# Reshaping a minibinder for ribosomal RNA large subunit methyltransferase H

The surface in question is formed by two helices and a neighboring loop, with aromatic and aliphatic side chains lying among charged ones. It belongs to ribosomal RNA large subunit methyltransferase H from Candidatus Falkowbacteria, the target of a 92-residue helical minibinder.

Target sequence: MLDITLLIIGKVKEKYWQEALAEYSKRLSPYVRLRIKELAATPFSENNKIQSKELEAKRIVEYLESSSVKKNSAQVYLLAERGKMFNSPDFALWLEKTQPLVLVLGGTLGFSDELYRRYPQISLSPLTFPHELARVVVLEQIYRATTILNNKNYHY

Starting binder: HHSSSSSSRRIYRALLRFARPMLAAAFKDDSRLRREVEREVEEAIRALARNGGDSEDEFLRNVDKILRRFGVNEDFRDLILSLFRLFFRLHH

The predicted pose of the binder on its target:
């Protein structure tokens, strides 16, 4: 069974994205111990964008440095366009080997330079998705990975 | 062809709200190509709405043909089609 925490910045506001996330969470439950941790997005203007990004990064680091994450020896990755890209079969194999996983999805501000330096990155698409759609895409990719892993008939 | 006025409109609007962000992401660097693909996908959505949803498989095949004709790679085509399948499951 996979053990995945999805760390997201900001709430999903639109109902049909909320419903899509709920449906994938339900489908994943037999195969994945999925935890979705929401951190508050930092409000920003043009004048405080850098400060807001740094405050968000501080909250992300505080969660990732928490005893619950560290005791679990979780492997932390950022979801970012610049990260290592996978096709679906390679992503499934990587997920199986990279457990427990904390996968961090950024807010509209993106990640600070400090976060990029501290944590490795992966990419699930060459495309940049709107924030709320990106969350659904991630869960769909994880669900596809579980179907690939379950269909391979593991030998031990 | 039969059209159910309120159900067909609800499906059409929901599919557009679902489709437009995906296409905007796919073609963010080519606004002319994006508009062409959007127009064709929107036409496929209108055709589905007129048919009352009984042709979901035909809609998926038509979207796949459109995406292939415009050079969308296989991984992204598979993603888009999977999300449309999810949409149909949620709204049936």
């Amino acid at each position: 069974m996979l053990d995945i925490t999805l760390l997201i910045i900001g709430k999903v506001k639109e109902k049909y994205w909320q419903e899509a996330l709920a449906e994938y969470s339900k489908r994943l439950s037999p195969y994945v111990r999925l935890r979705i941790k929401e951190l508050a997005a930092t409000p920003f203007s043009e004048n405080n964008k850098i400060q807001s990004k740094e405050l968000e990064a501080k909250r992300i680091v505080e969660y990732l440095e928490s005893s619950s994450v560290k005791k679990n020896s979780a492997q932390v990755y950022l979801l970012a366009e610049r990260g290592k890209m996978f096709n679906s079969p390679d992503f499934a194999l990587w997920l199986e080997k990279t457990q427990p996983l904390v996968l961090v999805l950024g807010g509209t501000l993106g990640f600070s330079d400090e976060l990029y330096r501290r944590y490795p990155q992966i990419s699930l698409s060459p495309l940049t998705f709107p924030h709320e759609l990106a969350r659904v895409v991630v869960l769909e990719q994880i669900y596809r990975a579980t179907t690939i892993l379950n269909n391979k008939n593991y030998h031990y | 062809h039969h059209s159910s006025s309120s159900s067909s409109r609800r499906i059409y609007r929901a599919l557009l709200r679902f489709a437009r962000p995906m296409l905007a992401a796919a073609f963010k660097d080519d606004s002319r190509l994006r508009r062409e693909v959007e127009r064709e996908v929107e036409e496929a959505i209108r055709a589905l709405a007129r048919n009352g949803g009984d042709s979901e498989d035909e809609f998926l095949r038509n979207v796949d043909k459109i995406l292939r004709r415009f050079g969308v790679n296989e991984d992204f085509r598979d993603l888009i089609l999977s999300l449309f399948r999810l949409f149909f499951r949620l709204h049936h």

Every structure and binding effect here is computed, and none is measured. Each variant makes substitutions in the working design, meaning the best binder so far, and is compared with it.

## Asp75Asn + Leu79Arg + Arg89Lys

All three positions lie in the binder's helix 4. Their contacts are unknown, since the starting design cannot be placed reliably on the target. The predicted effect is negative. The variant's placement is also uncertain, so contacts offer no explanation.

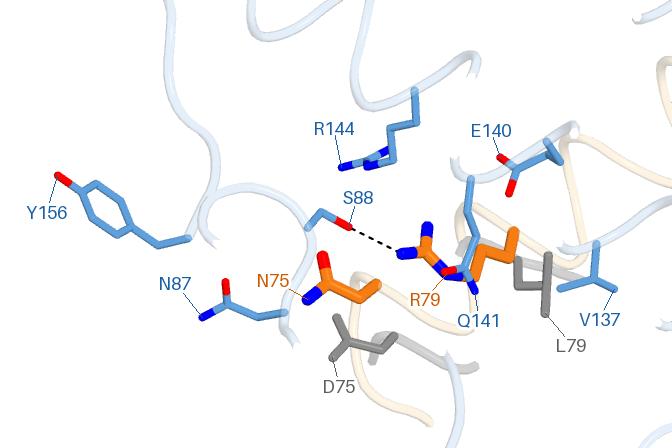
Leu79Arg and Asp75Asn near target Val137, Glu140 and Arg144, with old side chains gray, new ones orange and target residues blue. The close-ups each come from a single predicted structure, whose polar contacts are dashed; the text goes by what most predictions agree on, which may be fewer bonds.

## Phe18Gln + Leu79Phe + Arg89Leu

Helix 1 loses an aromatic ring, while helix 4 gains one and gives up a charge, again with no known contacts to go on. The variant comes out behind in the prediction. It finds no convincing position either, leaving the cause open.

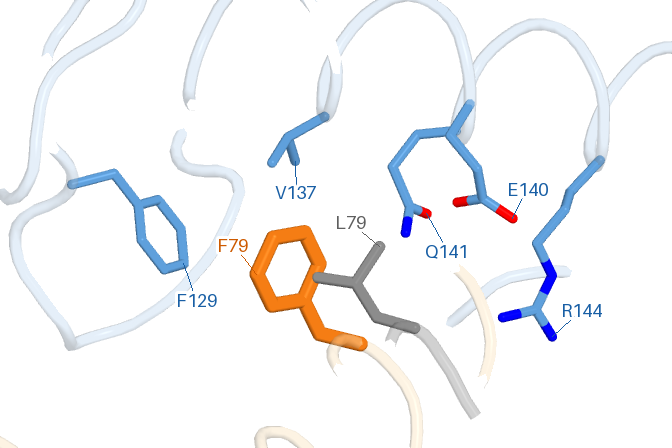
Leu79Phe with target Phe129, Val137 and Glu140.

## Pro21Glu + Met22Phe + Phe76Tyr

Still without established contacts, helix 1 trades proline for glutamate and methionine for phenylalanine, and a ring in helix 4 gains a hydroxyl. Predicted binding is improved, and this becomes the working design.

The binder now settles into place. Its Phe22 rests against target Phe129, Tyr76 meets target Pro126 and Leu127, and Glu21 grazes target Trp17 and Leu133. Removing proline may steady the helix while the rings cover the nonpolar loop, but their contributions cannot be separated.

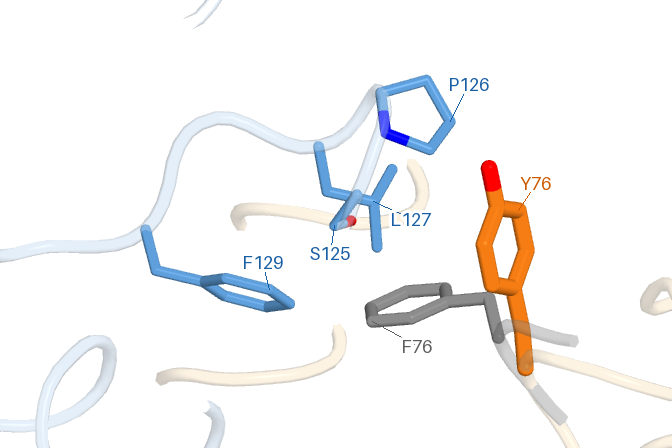
Phe76Tyr beside target Pro126, Leu127 and Phe129.

## Arg17Phe + Glu21Leu + Phe22Met

In helix 1, Arg17 forms a salt bridge with target Glu14 and lies against target Tyr16, hydrogen bonding to it. Glu21 makes only light contact, and Phe22 sits on target Phe129. Replacing all three is predicted to be very harmful. The binder no longer docks reliably, plausibly because the polar links and the aromatic pairing disappear together.

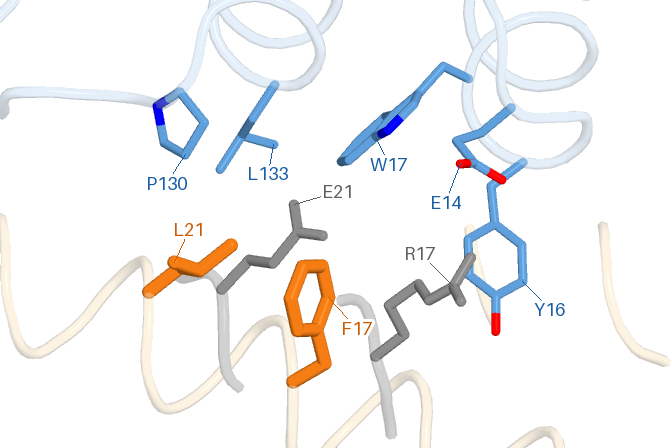
Arg17Phe and Glu21Leu with target Glu14, Tyr16, Trp17 and Leu133.

## Phe22Arg + Lys28Leu + Leu90Met

Besides Phe22, the partner of target Phe129, this variant changes Lys28, a loop residue brushing target Thr128, and Leu90, which lies along target Glu19 and Glu23. Predicted binding is sharply reduced, and the placement becomes uncertain. Putting a charge against the target's aromatic ring is a likely cost, though the other substitutions may contribute.

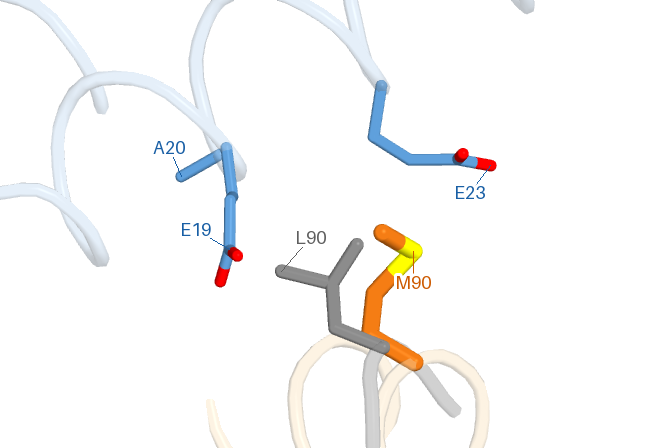
Leu90Met by target Glu19, Ala20 and Glu23, with the variant laid onto the earlier design's pose.

## Arg10Asp + Phe18Met

In helix 1, Arg10 just reaches target Lys15, and Phe18 leans on target Leu133. The pair is predicted to be harmless, but brings no gain and is not kept. Asp10 has no lasting contact, and Met18 only skims target Trp17, suggesting that neither original side chain is essential.

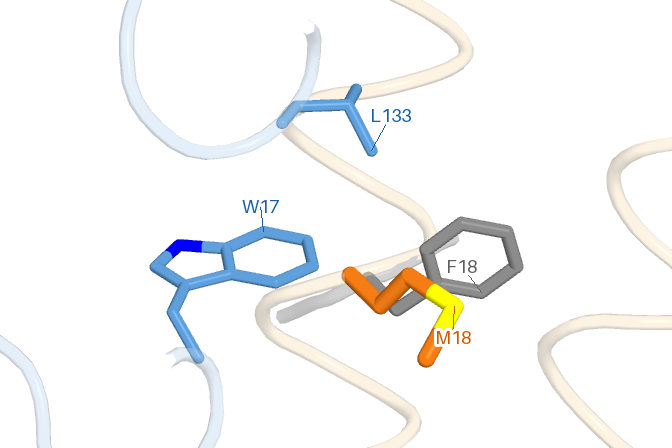
Phe18Met near target Trp17 and Leu133.

## Leu86Glu + Leu90Glu

These helix 4 leucines lie along one target helix, Leu86 against its Ala20, Glu23 and Tyr24, and Leu90 against its Glu19 and Glu23. The predicted effect is strongly negative, and no dependable arrangement remains. The new carboxylates probably sacrifice nonpolar contact while repelling the target's glutamates.

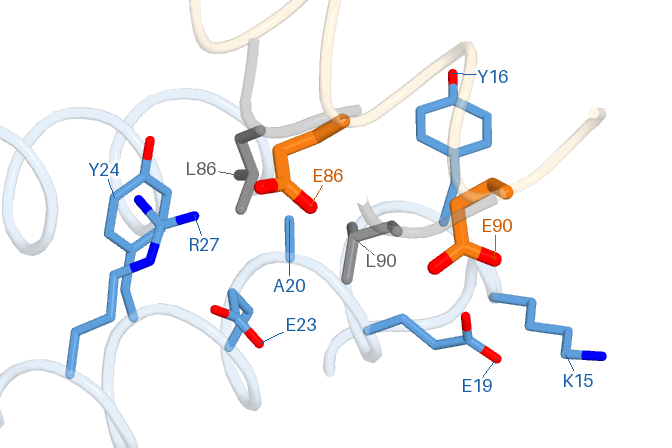
Leu86Glu and Leu90Glu with target Glu19, Glu23 and Tyr24.

## Phe18Leu + Ala26Val

Back in helix 1, Phe18 contacts target Leu133, while Ala26 scarcely reaches target Leu127. This variant comes out ahead in the prediction, and both substitutions are carried forward. Leu18 preserves the contact with target Leu133, and Val26 now sits firmly against target Leu127. Valine's extra methyl groups may fill a gap, although that substitution is not tested alone.

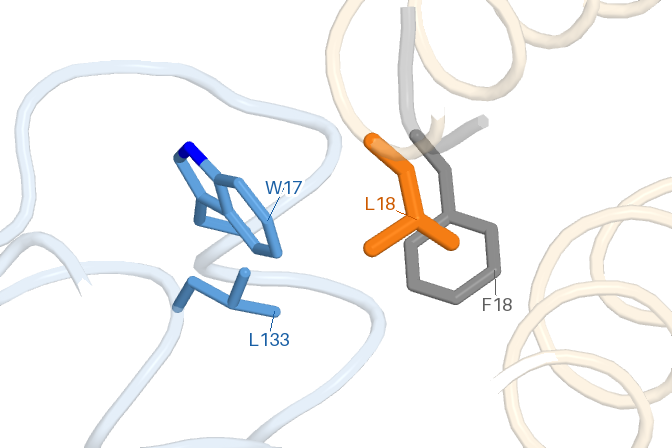
Phe18Leu beside target Trp17 and Leu133.

## Leu83Ile + Leu86Val + Phe87Leu

Along helix 4, Leu83 meets target Glu140, Leu86 meets target Ala20, Glu23 and Tyr24, and Phe87 covers target Tyr16, Trp17 and Ala20. The combination is predicted to be helpful and joins the working design.

Ile83 now engages target Val136 and Val137, Val86 retains target Glu23 and Tyr24, and Leu87 makes lighter contact than the ring did. Binder Leu18 also gains target Trp17. A better nonpolar fit may outweigh two apparent costs: Ser82 loses its hydrogen bond to target Arg144, and Arg89 approaches the similarly charged target Arg27.

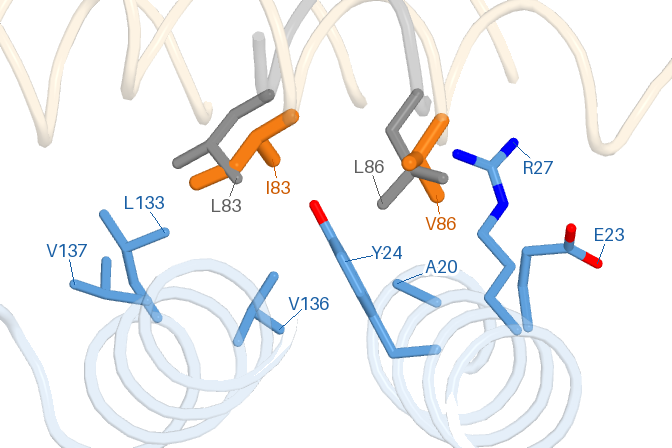
Leu86Val and Leu83Ile with target Glu23, Tyr24, Val136 and Val137.

## Asp78Tyr + Leu79Gln + Ile83Arg

Asp78 grazes target Arg144, Leu79 lies against target Val137 and Glu140, and Ile83 covers target Val136 and Val137. The variant falls far behind in the prediction and cannot be placed with confidence. Polar side chains at 79 and 83 would have to shed water to cover valines that offer no hydrogen bonds in return, a likely penalty.

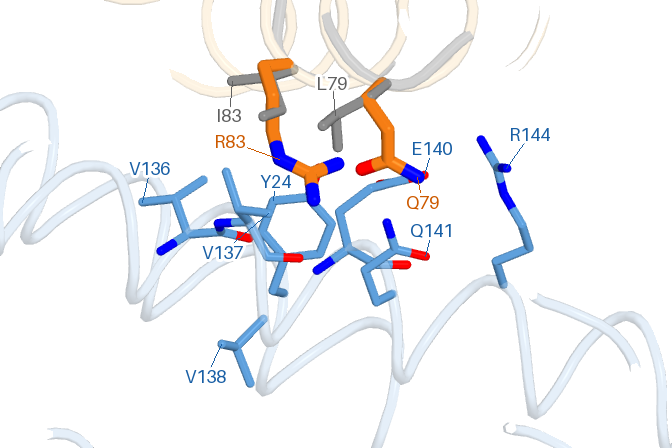
Leu79Gln and Ile83Arg near target Val136, Val137 and Glu140, overlaid on the earlier design's pose.

## Ile80Phe + Val86Ala

Ile80 has no consistent target contact, whereas Val86 touches target Glu23 and Tyr24. Predicted binding is reduced. Phe80 finds no partner, and Ala86 keeps only target Tyr24. Despite new polar links elsewhere, alanine may be too small here, or phenylalanine may crowd the binder's own fold.

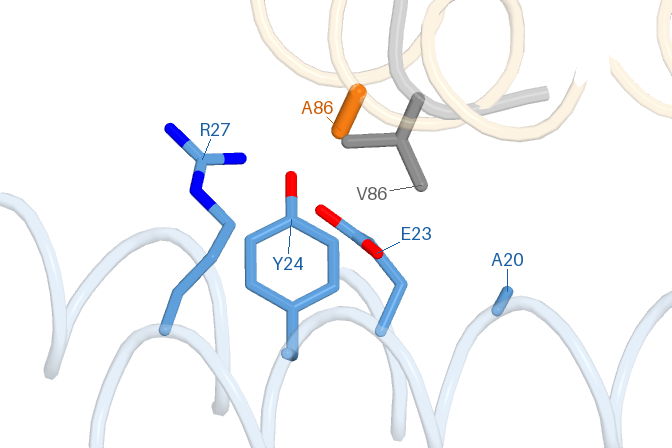
Val86Ala facing target Glu23 and Tyr24.

## Glu21Met + Ala25Gly + His91Lys

In helix 1, Glu21 rests on target Pro130 and Ala25 on target Phe129, while His91 in helix 4 brushes target Glu19. The set is predicted to be harmful. Met21 adds target Trp17 and Leu133, but Gly25 only skims the target loop and Lys91 makes no lasting contact. Glycine may cost both a useful methyl group and helix stability.

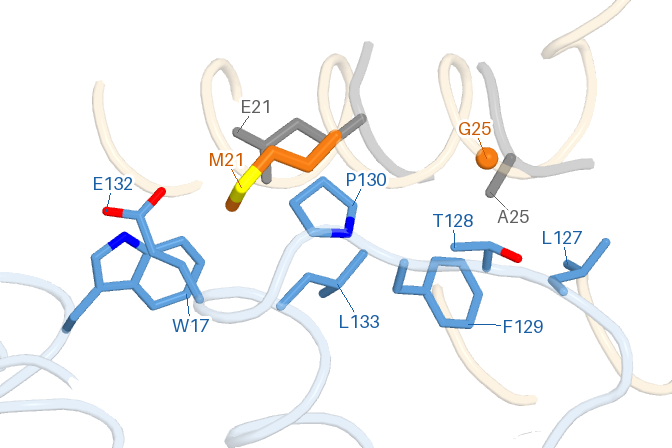
Glu21Met and Ala25Gly with target Trp17, Phe129, Pro130 and Leu133.

## Arg13Tyr + Leu79Ile + Leu87Met

Arg13 has no regular partner, Leu79 contacts target Val137 and Glu140, and Leu87 lightly meets target Tyr16, Trp17 and Ala20. The predicted effect is negative. Tyr13 and Met87 both settle against target Tyr16, but Ile79 loses target Glu140. Isoleucine branches closer to the backbone and may fit this spot less well.

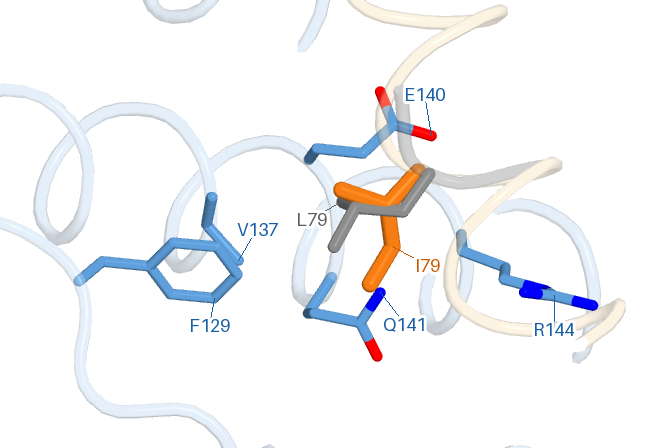
Leu79Ile beside target Val137 and Glu140.

## Arg13His + Glu21Trp + Val86Leu

Arg13 remains unengaged, Glu21 sits on target Pro130, and Val86 meets target Glu23 and Tyr24. In the prediction, this variant comes out behind. His13 stays free, Trp21 spreads onto target Trp17, Glu132 and Leu133, and Leu86 adds target Ala20 and Arg27. Binder Phe22, however, loses target Phe129, so the added bulk may displace a more valuable contact.

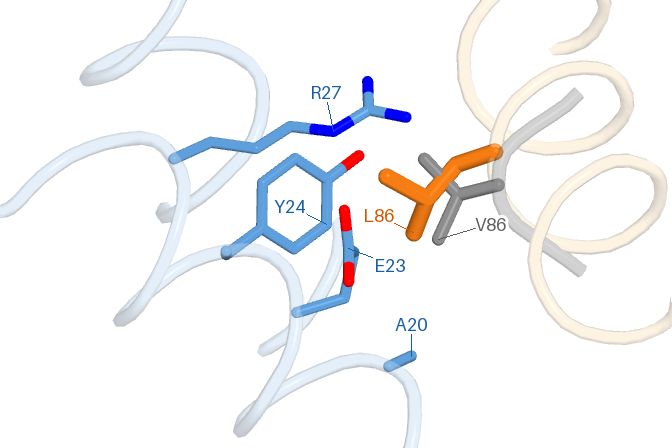
Val86Leu with target Ala20, Glu23, Tyr24 and Arg27.

## Arg10His + Ile11Lys + Leu79Tyr

Neither Arg10 nor Ile11 steadily touches the target, while Leu79 lies on its Val137 and Glu140. Predicted binding is greatly reduced, with no reliable docking. Tyrosine may be too large for position 79, though a charge at 11 could also unsettle the binder.

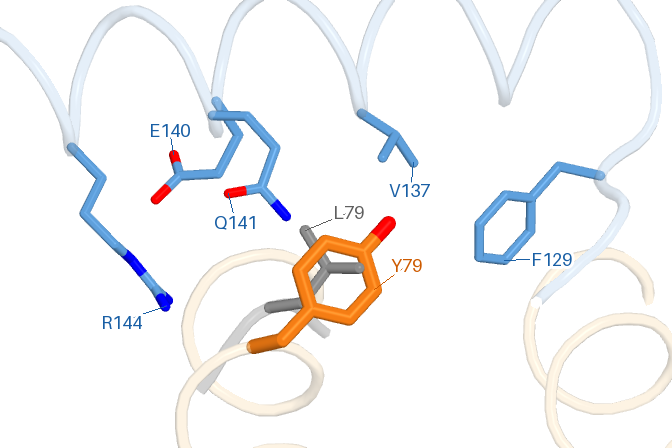
Leu79Tyr near target Val137 and Glu140, superimposed on the earlier design's pose.

## Leu18Met + Phe22Tyr

Leu18 contacts target Trp17 and Leu133, and Phe22 pairs with target Phe129. These conservative swaps are predicted to be very harmful. Met18 keeps only target Leu133, Tyr22 shifts to target Leu127, and binder Ala25 also loses target Phe129. Because methionine at 18 was tolerated earlier, the added hydroxyl is the likelier cause, though this is not isolated.

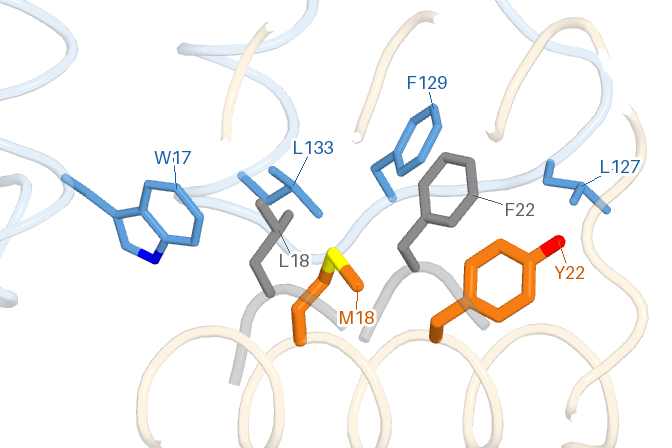
Leu18Met and Phe22Tyr with target Trp17, Leu127, Phe129 and Leu133.

## Arg13Leu + Tyr76Phe

Arg13 lacks a steady partner, and Tyr76 covers target Pro126 and Leu127. Predicted binding is essentially unchanged, so the working design stays. Leu13 remains free, and Phe76 keeps both loop contacts, suggesting that the hydroxyl adds little.

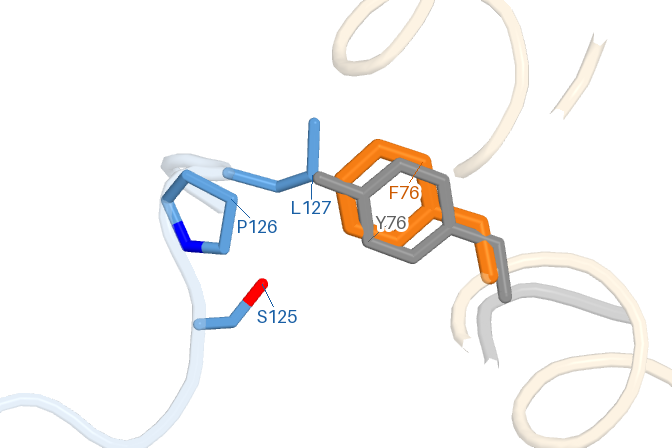
Tyr76Phe beside target Pro126 and Leu127.

## Ala14Gly + Arg17Ala + Arg89Lys

Ala14 rests against target Tyr16, Arg17 no longer holds a steady contact, and Arg89 sits near target Arg27. The predicted effect is positive, and all three substitutions are kept.

Ala17 now lies against target Tyr16, while Gly14 grazes target Tyr16 and Trp17. Smaller side chains may let helix 1 fit better around these rings. Lys89 remains close to target Arg27, so the like charges persist.

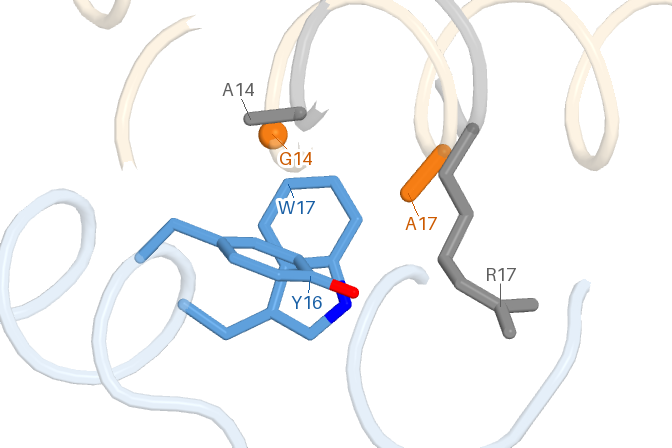
Arg17Ala and Ala14Gly with target Tyr16 and Trp17.

## The resulting design

This last variant is the best overall, with a confidently modelled interface and predicted binding far improved over the start.

Final binder: HHSSSSSSRRIYRGLLALAREFLAAVFKDDSRLRREVEREVEEAIRALARNGGDSEDEFLRNVDKILRRFGVNEDYRDLILSIFRVLFKLHH

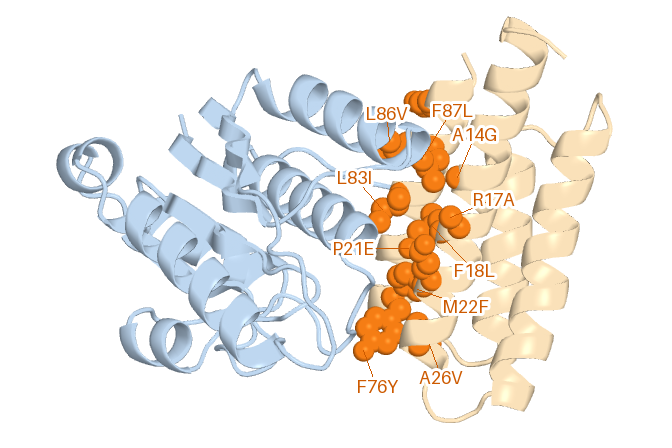
The whole final complex, with the target pale blue, the binder pale orange and side chains that differ from the start as orange spheres.

## What this target wants from a binder

The predictions favor a largely nonpolar face built from binder helices 1 and 4. At the target loop, they favor Phe22 and Ala25 against target Phe129, Val26 against target Leu127, and tyrosine or phenylalanine at 76 over target Pro126 and Leu127. Leu18 suits target Trp17 and Leu133, with small residues at 14 and 17 beside target Tyr16.

On helix 4, medium-sized aliphatic side chains are preferred: Leu79 and Ile83 over the target's Val136 and Val137 patch, and Val86, Leu87 and Leu90 along the target helix from Trp17 to Tyr24. Binder Ser82 adds hydrogen bonds to target Glu140 and Arg144.

Since the substitutions come in groups, the cautions are inferences too. The predictions disfavor replacing Phe22 or Leu79, putting arginine at 83, and placing glutamates at 86 and 90. Extra bulk at 21 widens the contact without a predicted gain in the variants that carry it, so preserving the fit around target Phe129 appears to matter more.